The target is a Lar family restriction alleviation protein from Alcaligenaceae: MADLKTCPFCGCPAFIIPVARDWWSLRADHHEECIFPEDHRIDVPQTPEQLDLLIRDWNRRATTDNKEQ

The starting antibody Fv, with its heavy chain (HC) and light chain (LC) each numbered sequentially, is: VH: EVQLVESGGGLVQPGGSLRLSCAASGFTFSKAVMHWVRQAPGKGLEWVASIITFNGNAYYADSVKGRFTISADTSKNTAYLQMNSLRAEDTAVYYCARYGLYYSYGYTLTLTYWGQGTLVTVSS VL: DIQMTQSPSSLSASVGDRVTITCRASQDILYWLAWYQQKPGKAPKLLIYSADNLESGVPSRFSGSRSGTDFTLTISSLQPEDFATYYCQQHTIFTPEATFGQGTKVEIK

The predicted pose of the binder on its target:
Amino acid sequence: MADLKTCPFCGCPAFIIPVARDWWSLRADHHEECIFPEDHRIDVPQTPEQLDLLIRDWNRRATTDNKEQ
Amino acid sequence: EVQLVESGGGLVQPGGSLRLSCAASGFTFSKAVMHWVRQAPGKGLEWVASIITFNGNAYYADSVKGRFTISADTSKNTAYLQMNSLRAEDTAVYYCARYGLYYSYGYTLTLTYWGQGTLVTVSS
Amino acid sequence: DIQMTQSPSSLSASVGDRVTITCRASQDILYWLAWYQQKPGKAPKLLIYSADNLESGVPSRFSGSRSGTDFTLTISSLQPEDFATYYCQQHTIFTPEATFGQGTKVEIK
């Protein structure tokens, strides 16, 4: 299972669940001052490629070019 | 109405320093992601730095890491860009911008709000 | 390290022409792409978000589309006020960083 980093804006934990028959949904319990609202979600088609891209993009951080795992 | 007003641009020698300000109004400043984006004369847009206003977390383009510092003062609704060790290639119009929140396939962020820019010229 | 490549870098067109500008992403970015218009001496203005959604107040002659990693901005009937430079940008839906294309300058004949 891939490790999800915390929200890059508020630091809350995040998780990915299957929703409907054919979507992955990234969810997070955002801090009240986060730019994202509490019902924030990012939905992608339920394929291995899209799950990997969602995790990659969620874990990307601009402060370093060398991503540590 | 959202307003972003940049100030502090001017002429500075190579190796010098300059501090830009972005005075903000019309939104909750503590719930913002503020950006500096620059444009050299006749060139395209280049992202410089971003800050999350409520916690101060800052992010930089590789071209400015170690030389520029973005900061925010929520009591003054103002973001800053401290530019040190300036080089000729830093010559540009510097725009302040703020993310807007959009929903389509989920919530997304785009650069909705921009100031008019302030010119920084680095020349002998 | 996603690169956005715009084409063409410039074009000349007449009022009424259909204009097409392309932006190619170096990796799959799904639908996370925005288009901006910038007129000389002015800040950029958001036109389209999430590949094909028009921002409020943008004329309907502007449209966007996606085919894989190729994104297209279309102006169906060019107007004099559309003389500008157009930029694509990958949305930073998860991070503050931004990546802009190099721009396409549209000149009116």
């Amino acid at each position: 299972m891939a490790d999800l980093k915390t929200c890059p804006f508020c630091g809350c934990p995040a998780f990915i669940i299957p929703v409907a028959r054919d979507w992955w949904s990234l969810r997070a319990d955002h801090h009240e001052e986060c730019i994202f609202p509490e019902d924030h979600r990012i939905d992608v088609p339920q394929t291995p490629e899209q799950l990997d891209l969602l995790i990659r993009d969620w874990n990307r951080r601009a402060t370093t070019d060398n991503k540590e795992q | 109405e959202v307003q972003l007003v940049e100030s502090g641009g001017g002429l500075v020698q190579p190796g010098g320093s300059l501090r830009l300000s972005c005075a903000a109004s019309g939104f909750t400043f503590s719930k913002a992601v503020m950006h500096w984006v620059r444009q050299a004369p006749g060139k395209g847009l280049e992202w410089v730095a971003s800050i999350i206003t409520f916690n101060g977390n800052a992010y930089y383009a590789d071209s400015v890491k170690g030389r520029f510092t973005i900061s925010a003062d929520t009591s003054k609704n103002t973001a800053y860009l401290q530019m040190n060790s300036l080089r000729a290639e830093d010559t540009a119009v510097y725009y302040c911008a703020r993310y807007g929140l959009y929903y389509s396939y989920g919530y997304t962020l785009t650069l909705t709000y921009w100031g008019q820019g302030t010119l920084v010229t680095v020349s002998s | 390290d996603i690169q956005m490549t715009q084409s063409p870098s410039s074009l000349s067109a007449s009022v009424g022409d259909r204009v097409t500008i392309t932006c190619r992403a170096s990796q799959d970015i799904l639908y996370w792409l925005a288009w901006y218009q910038q007129k000389p001496g002015k800040a950029p203005k958001l036109l389209i978000y999430s590949a094909d959604n028009l921002e409020s107040g943008v004329p309907s002659r502007f449209s966007g589309s996606r085919s894989g990693t190729d994104f297209t901005l279309t102006i169906s009937s060019l107007q004099p006020e559309d003389f500008a430079t157009y930029y694509c940008q990958q949305h930073t839906i998860f991070t503050p960083e931004a990546t802009f294309g190099q721009g396409t300058k549209v000149e009116i004949k």

Every structure and binding outcome here comes from computation, and none has been measured.

## Mutant 1

What does HC Tyr107Phe, which removes a hydroxyl from CDR-H3, do?

Predicted affinity holds steady, so the starting design remains the template, the best design so far. Neither version can be placed reliably on the target, leaving no contacts to compare.

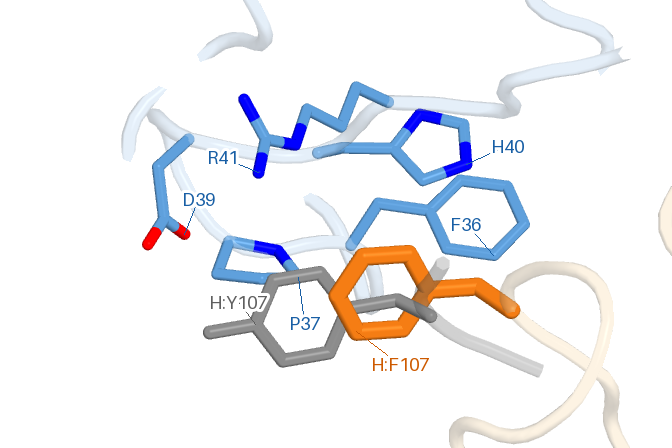
HC Tyr107Phe, with the old side chain in gray, the new one in orange, and target Phe36, Pro37 and His40 among the residues in blue. Dashes in these pictures mark polar contacts in a single prediction; some don't hold up in repeat predictions, and the text doesn't count them.

## Mutant 2

How do three new aromatic rings, HC Ile52Phe, HC Tyr59Trp and LC Leu30Tyr, fare?

The mutant is a poorer predicted binder and is dropped. These changes add bulk to CDR-H2 and CDR-L1, but with no dependable pose before or after, contacts cannot explain the decline.

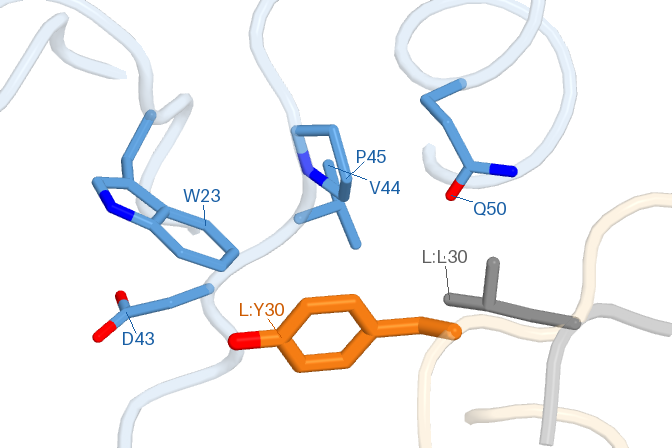
LC Leu30Tyr with target Trp23, Asp43, Val44 and Pro45.

## Mutant 3

What if HC Tyr59Phe is paired with LC Tyr31Leu?

Predicted affinity is about the same, and the template stays. CDR-H2 and CDR-L1 each trade a tyrosine for a nonpolar side chain, and the antibody's position remains uncertain.

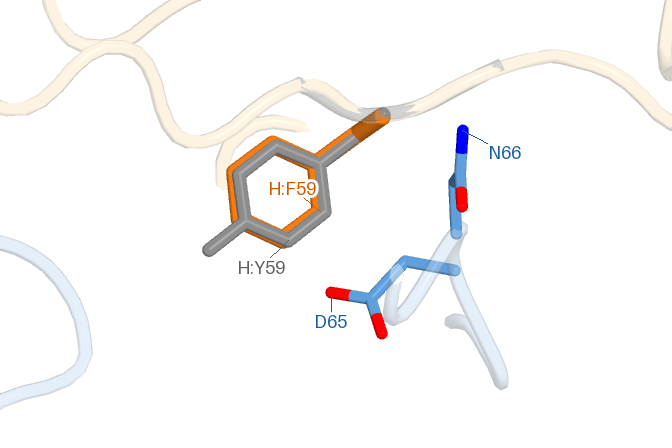
HC Tyr59Phe with target Asp65 and Asn66, the template overlaid on the mutant's pose.

## Mutant 4

What follows from HC Phe54Ser, HC Tyr59Met and LC Leu30Thr?

Together they are predicted to destabilize the complex and are discarded. CDR-H2 loses two rings and CDR-L1 becomes more polar, but neither model is reliable enough to supply a cause.

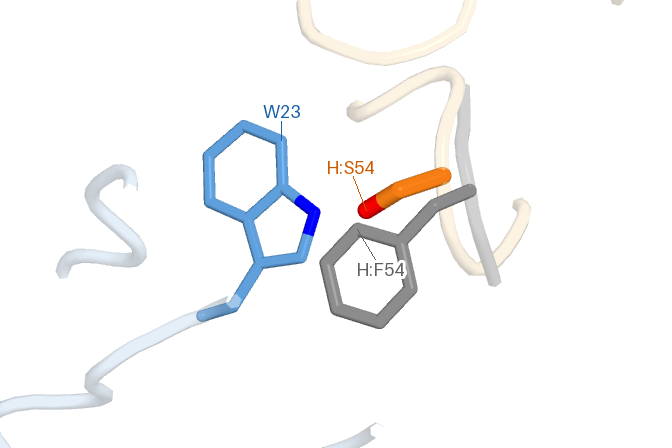
HC Phe54Ser with target Trp23, the template overlaid on the mutant's pose.

## Mutant 5

How does the design respond to HC Ile52Val and HC Gly106Asn?

Predicted affinity rises, and this becomes the template. A well-defined pose emerges, with HC Val52 in CDR-H2 against target Phe9 and HC Asn106 in CDR-H3 against target Ile42. The shorter valine may fit the aromatic ring better, while asparagine offers a side chain that glycine lacks. Their contributions cannot be separated here.

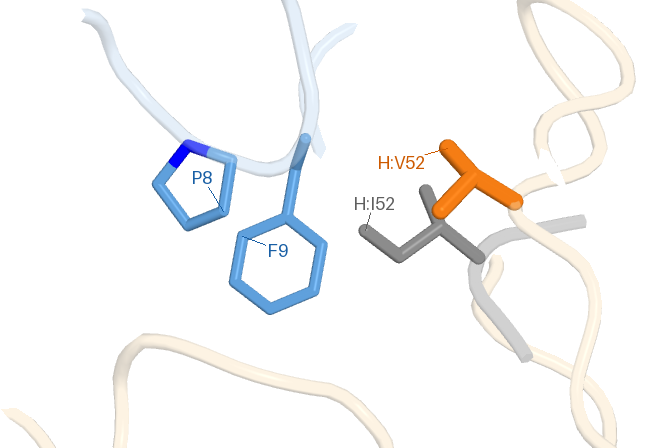
HC Ile52Val with target Pro8 and Phe9.

## Mutant 6

Does removing a CDR-L1 side chain through LC Leu30Gly matter?

Predicted affinity hardly moves, so the template keeps its leucine. That side chain only grazes target Asp57, and glycine makes no lasting contact, so there is probably little to lose. Elsewhere, LC Pro96 comes to rest on target Phe9.

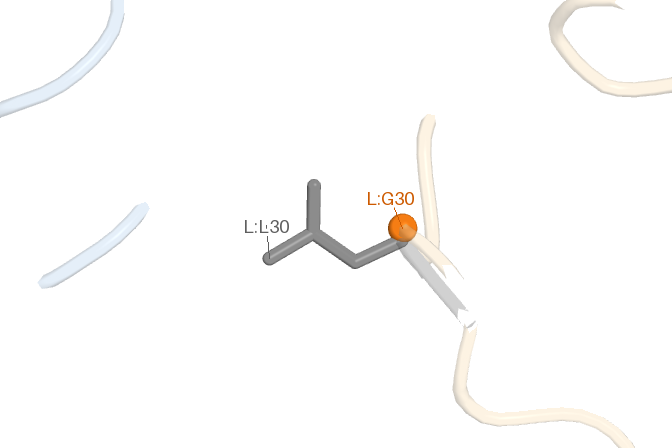
LC Leu30Gly, the template overlaid on the mutant's pose, with no target residue near enough to draw.

## Mutant 7

What comes of two glycines in CDR-H3, HC Tyr105Gly and HC Asn106Gly?

The mutant is a comparable predicted binder and is not adopted. HC position 105 has no persistent contact either way, while HC position 106 exchanges packing on target Ile42 for a brush with Arg41. This suggests that the asparagine is dispensable in this template.

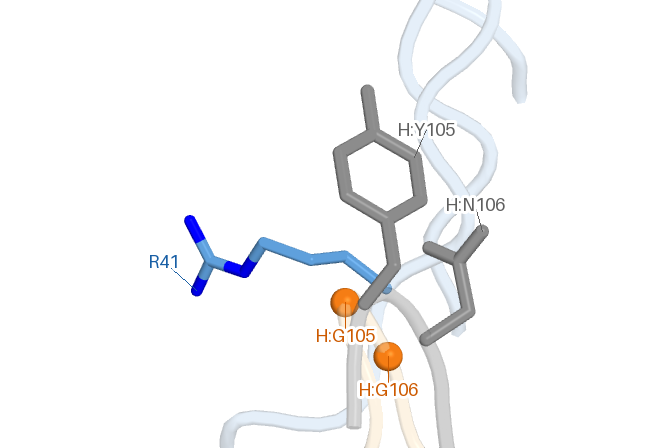
HC Tyr105Gly and Asn106Gly with target Arg41, the template overlaid on the mutant's pose.

## Mutant 8

What do HC Asn55Leu and HC Tyr59Arg do in CDR-H2?

Predicted affinity falls, and the template stands. Beforehand, HC Asn55 hydrogen-bonds to the backbone of target Phe9 and HC Tyr59 skims target Pro8; afterward, the pose is uncertain. Leucine's side chain cannot make that bond, a plausible cost, though arginine's charge may also contribute.

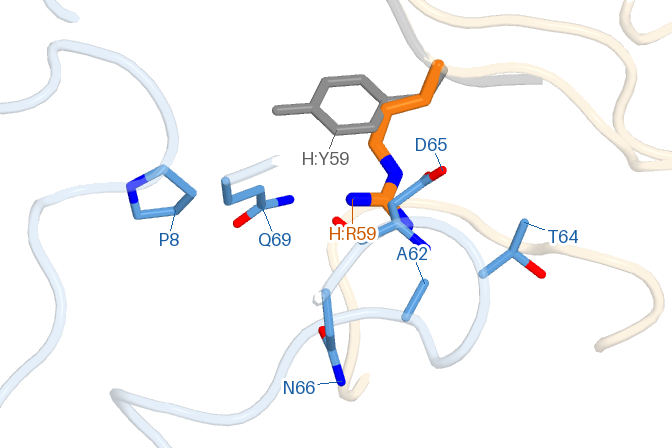
HC Tyr59Arg overlaid on the template's pose, with target Pro8, Ala62, Thr64 and Asp65.

## Mutant 9

How do HC Val52Tyr and HC Leu101Met affect the complex?

They are predicted to destabilize it greatly, and neither is kept. In the template, HC Val52 meets target Phe9, and HC Leu101 in CDR-H3 lies against target Phe36 and Pro37. The mutant has no trustworthy pose. A large ring or a longer, flexible chain may fit these hydrophobic patches badly, but either change could be responsible.

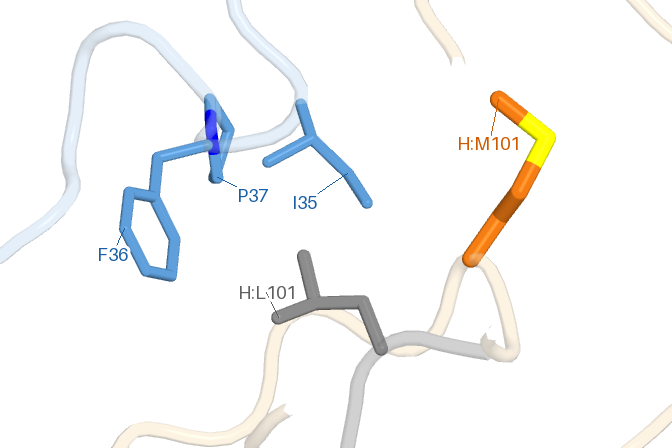
HC Leu101Met overlaid on the template's pose, with target Ile35, Phe36 and Pro37.

## Mutant 10

What happens when HC Tyr107Phe returns alongside LC Thr95Val?

The result is a better predicted binder and the new template. Either ring at HC position 107 sits against target Pro37 and His40, and LC position 95 in CDR-L3 still just reaches target Arg60, Arg61 and Ala62. The unchanged contacts do not explain the gain, though removing hydroxyls may make these groups easier to bury.

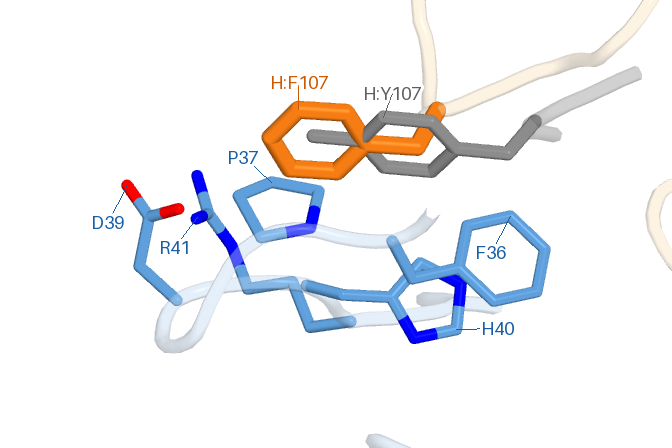
HC Tyr107Phe with target Phe36, Pro37, Asp39, His40 and Arg41.

## Mutant 11

What is the effect of two prolines, LC Tyr31Pro and LC Thr92Pro?

They are predicted to stabilize the complex, and both join the template. LC position 31 loses a faint contact with target Asp43, while LC position 92 keeps one with target Arg60. New packing appears between HC Tyr59 and target Thr64, and between LC Leu30 and target Asp57. Proline restricts the backbone, so the benefit may lie in the shape of CDR-L1 or CDR-L3.

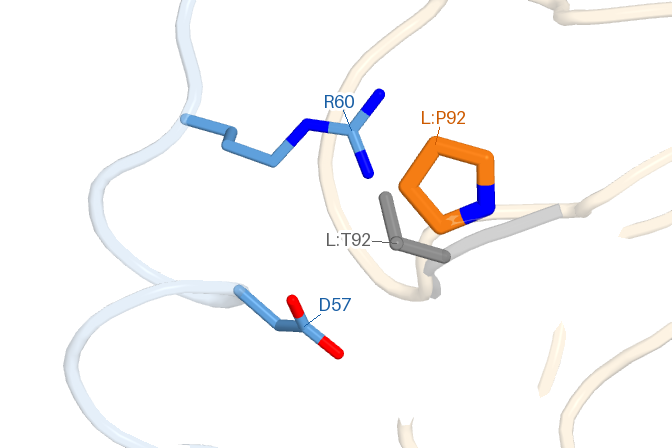
LC Thr92Pro with target Asp57 and Arg60.

## Mutant 12

Where do HC Asn57Met, HC Tyr102His and LC Trp32Asn lead?

Predicted affinity rises, and all three are carried forward. HC position 57 still grazes target Pro8 and Phe9, HC position 102 still lacks a steady partner, and LC position 32 gives up packing on target Ile42.

Elsewhere, LC Ile2 gains packing on target Arg60, but LC Glu97 loses its salt bridge to that arginine and HC Lys65 no longer rests on target Thr63. With so much lost, the contacts offer no clear reason for the improvement.

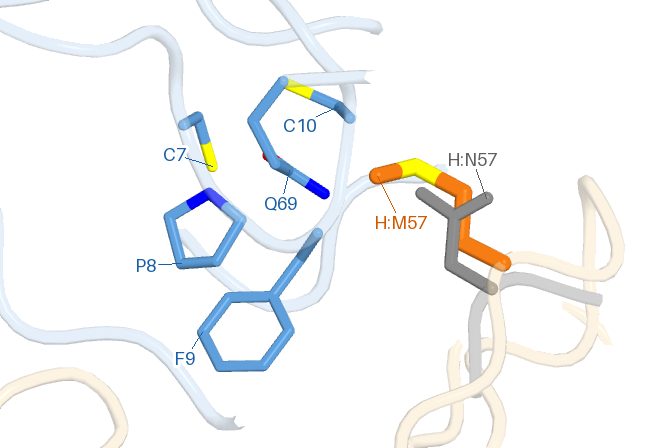
HC Asn57Met with target Cys7, Pro8, Phe9 and Cys10.

## Mutant 13

How do two positive charges in CDR-H3, HC Tyr99Arg and HC Asn106Lys, fare?

Predicted affinity falls sharply, so the template is retained. There, HC Tyr99 covers target Phe9 and Ile35, while HC Asn106 lies against target Ile42 and Asp43 and now hydrogen-bonds to the latter's backbone. The mutant cannot be placed with confidence. Burying arginine against nonpolar residues or losing the asparagine's bond could each be costly.

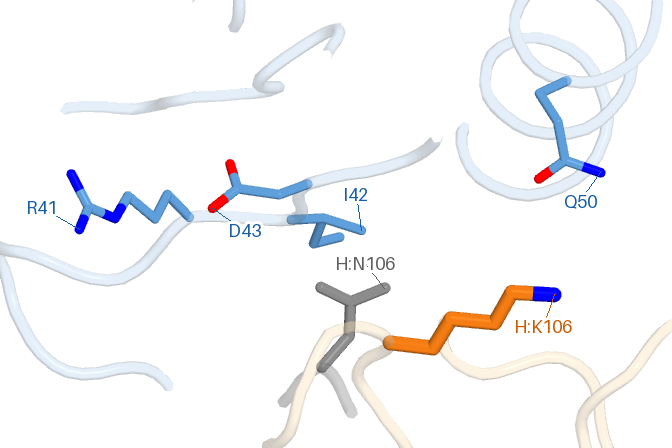
HC Asn106Lys with target Arg41, Ile42, Asp43 and Gln50.

## Mutant 14

What results from HC Asn55Tyr, HC Phe107Trp and LC Asp28Asn?

This is a far poorer predicted binder and is set aside. HC Tyr55 leans on target Phe9 and Cys10 but lacks asparagine's backbone hydrogen bond. HC Trp107 keeps target Pro37 and His40 but loses Asp39 and Arg41. In CDR-L1, LC Asn28 preserves a backbone hydrogen bond to target Arg56 but loses Leu53.

Packing also disappears between HC Phe54 and target His31, HC Tyr99 and target Ile35, and LC Ile2 and target Arg60. The larger rings may loosen the wider interface, although no change is isolated.

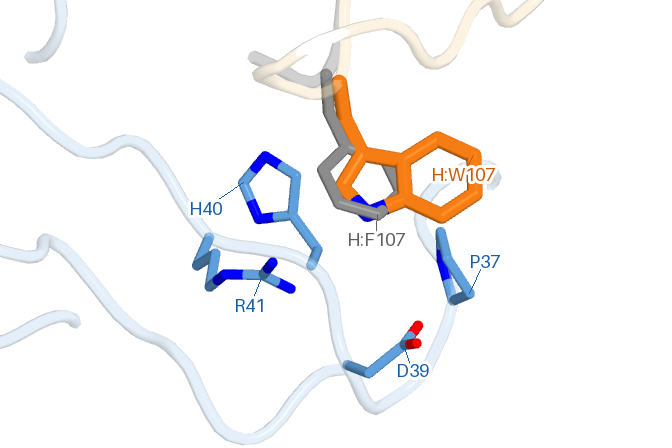
HC Phe107Trp with target Pro37, Asp39, His40 and Arg41.

## Mutant 15

What does shortening an acidic CDR-L3 side chain, LC Glu97Asp, do?

Predicted affinity is essentially unchanged, and glutamate stays. Where glutamate only brushes target Ala62, aspartate forms a salt bridge and a backbone hydrogen bond with target Arg60. HC Lys65 also regains target Thr63. The new polar bonds may only repay the cost of displacing water.

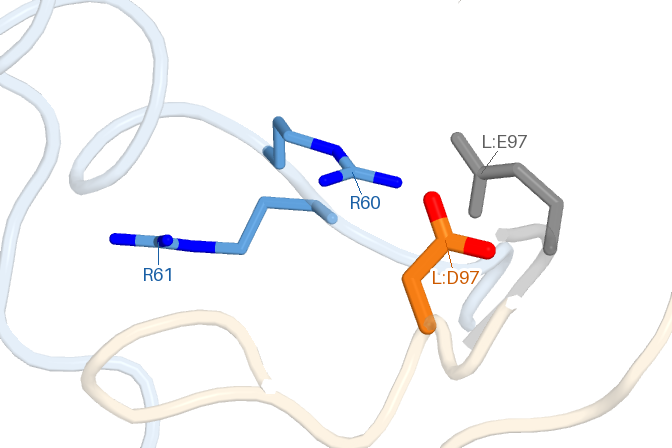
LC Glu97Asp with target Arg60 and Arg61, the template overlaid on the mutant's pose.

## Mutant 16

How does HC Tyr105Ser play out in CDR-H3?

It is predicted to stabilize the complex and enters the template. The tyrosine by now rests on target Trp23, whereas serine has no steady contact, and HC Tyr103 gains packing on target Pro37. A smaller residue may let the loop settle better. Glycine here brings no gain in mutant 7, but that mutant has a different template and also lacks HC Asn106.

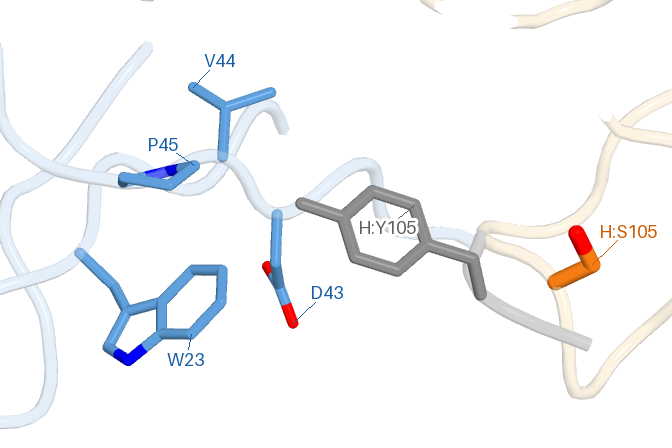
HC Tyr105Ser with target Trp23, Asp43, Val44 and Pro45.

## Mutant 17

What about HC Asn106Tyr on its own?

Predicted affinity falls, so asparagine remains. Tyrosine still meets target Ile42 but loses both the packing on Asp43 and the hydrogen bond to its backbone. Since glycine is tolerated in a template without that bond, the cost probably reflects the ring's bulk or the loss of a bond that has since become useful.

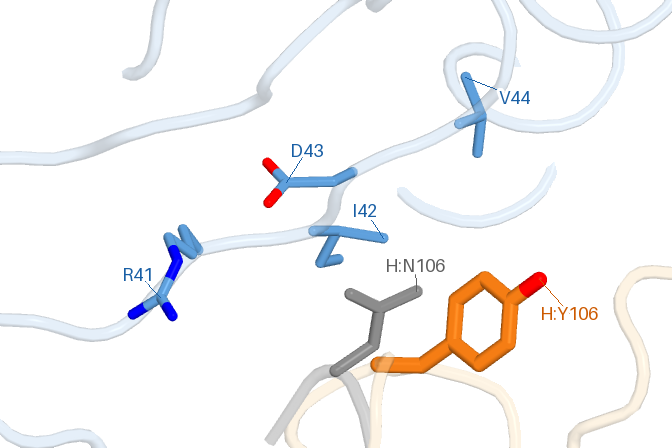
HC Asn106Tyr with target Arg41, Ile42, Asp43 and Val44.

## Mutant 18

What happens with HC Leu101Gly and LC Phe94Thr?

They are predicted to destabilize the complex severely and are not kept. Glycine loses the leucine's hold on target Phe36 and Pro37. LC Thr94 in CDR-L3 keeps target Pro8, adds Trp58 and hydrogen-bonds to the backbones of Asp57 and Arg60.

The antibody also moves. HC Ser105 meets target Arg41 and LC Val95 meets target Arg61, but HC Val33 leaves target Phe9 and HC Phe54 leaves target Cys10 and Glu33. The new bonds apparently cannot make up for the lost packing, though neither change is tested alone.

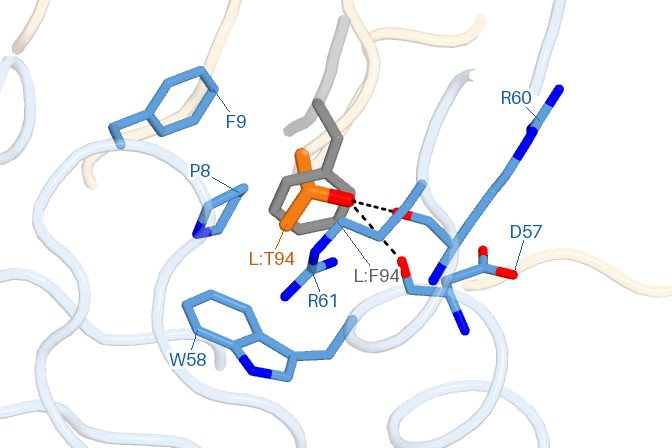
LC Phe94Thr with target Pro8, Asp57, Trp58 and Arg60.

## The resulting design

Which design comes out best?

Mutant 16 does, as a far better predicted binder than the start, with a confidently modelled interface. It carries HC Ile52Val, Asn57Met, Tyr102His, Tyr105Ser, Gly106Asn and Tyr107Phe, plus LC Tyr31Pro, Trp32Asn, Thr92Pro and Thr95Val.

Its sequence is: VH: EVQLVESGGGLVQPGGSLRLSCAASGFTFSKAVMHWVRQAPGKGLEWVASIVTFNGMAYYADSVKGRFTISADTSKNTAYLQMNSLRAEDTAVYYCARYGLHYSSNFTLTLTYWGQGTLVTVSS VL: DIQMTQSPSSLSASVGDRVTITCRASQDILPNLAWYQQKPGKAPKLLIYSADNLESGVPSRFSGSRSGTDFTLTISSLQPEDFATYYCQQHPIFVPEATFGQGTKVEIK

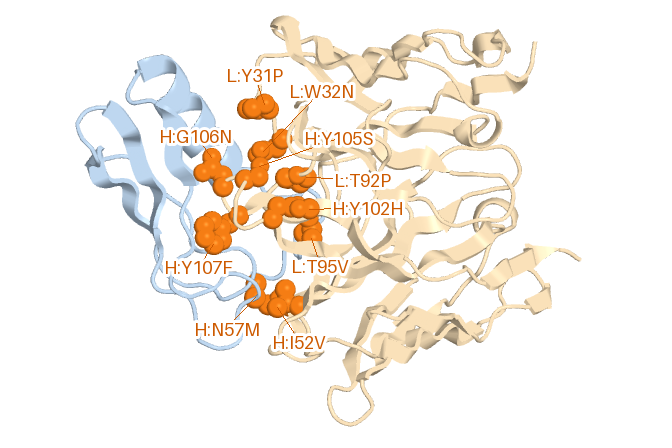
The whole final complex, with the target in pale blue, the binder in pale orange and side chains that differ from the start as orange spheres.

What does this target want from a binder?

The predictions favor closely fitted hydrophobic and aromatic side chains over target Phe9, Ile35, Phe36 and Pro37, supplied by HC Val33, Val52, Tyr99, Leu101, Tyr103, Phe107 and Leu109. Around them, HC Phe54 covers target Cys10, His31 and Glu33, LC Ile93 meets target Phe36, Ile42 and Trp58, and LC Phe94 meets target Pro8.

They also favor asparagines at HC positions 55 and 106, bonded to the target backbone at Phe9 and Asp43, along with a small serine at HC position 105 and the proline pair at LC positions 31 and 92. LC Asp1 and Gln90 provide polar partners for target Arg60, while a salt bridge from LC position 97 brings no clear predicted gain.

The predictions argue against tyrosine at HC position 106. Less certainly, because these changes come in combinations, they discourage larger rings at HC positions 52 and 107, a positive charge at HC position 99 or 106, and replacing HC Asn55 or Leu101.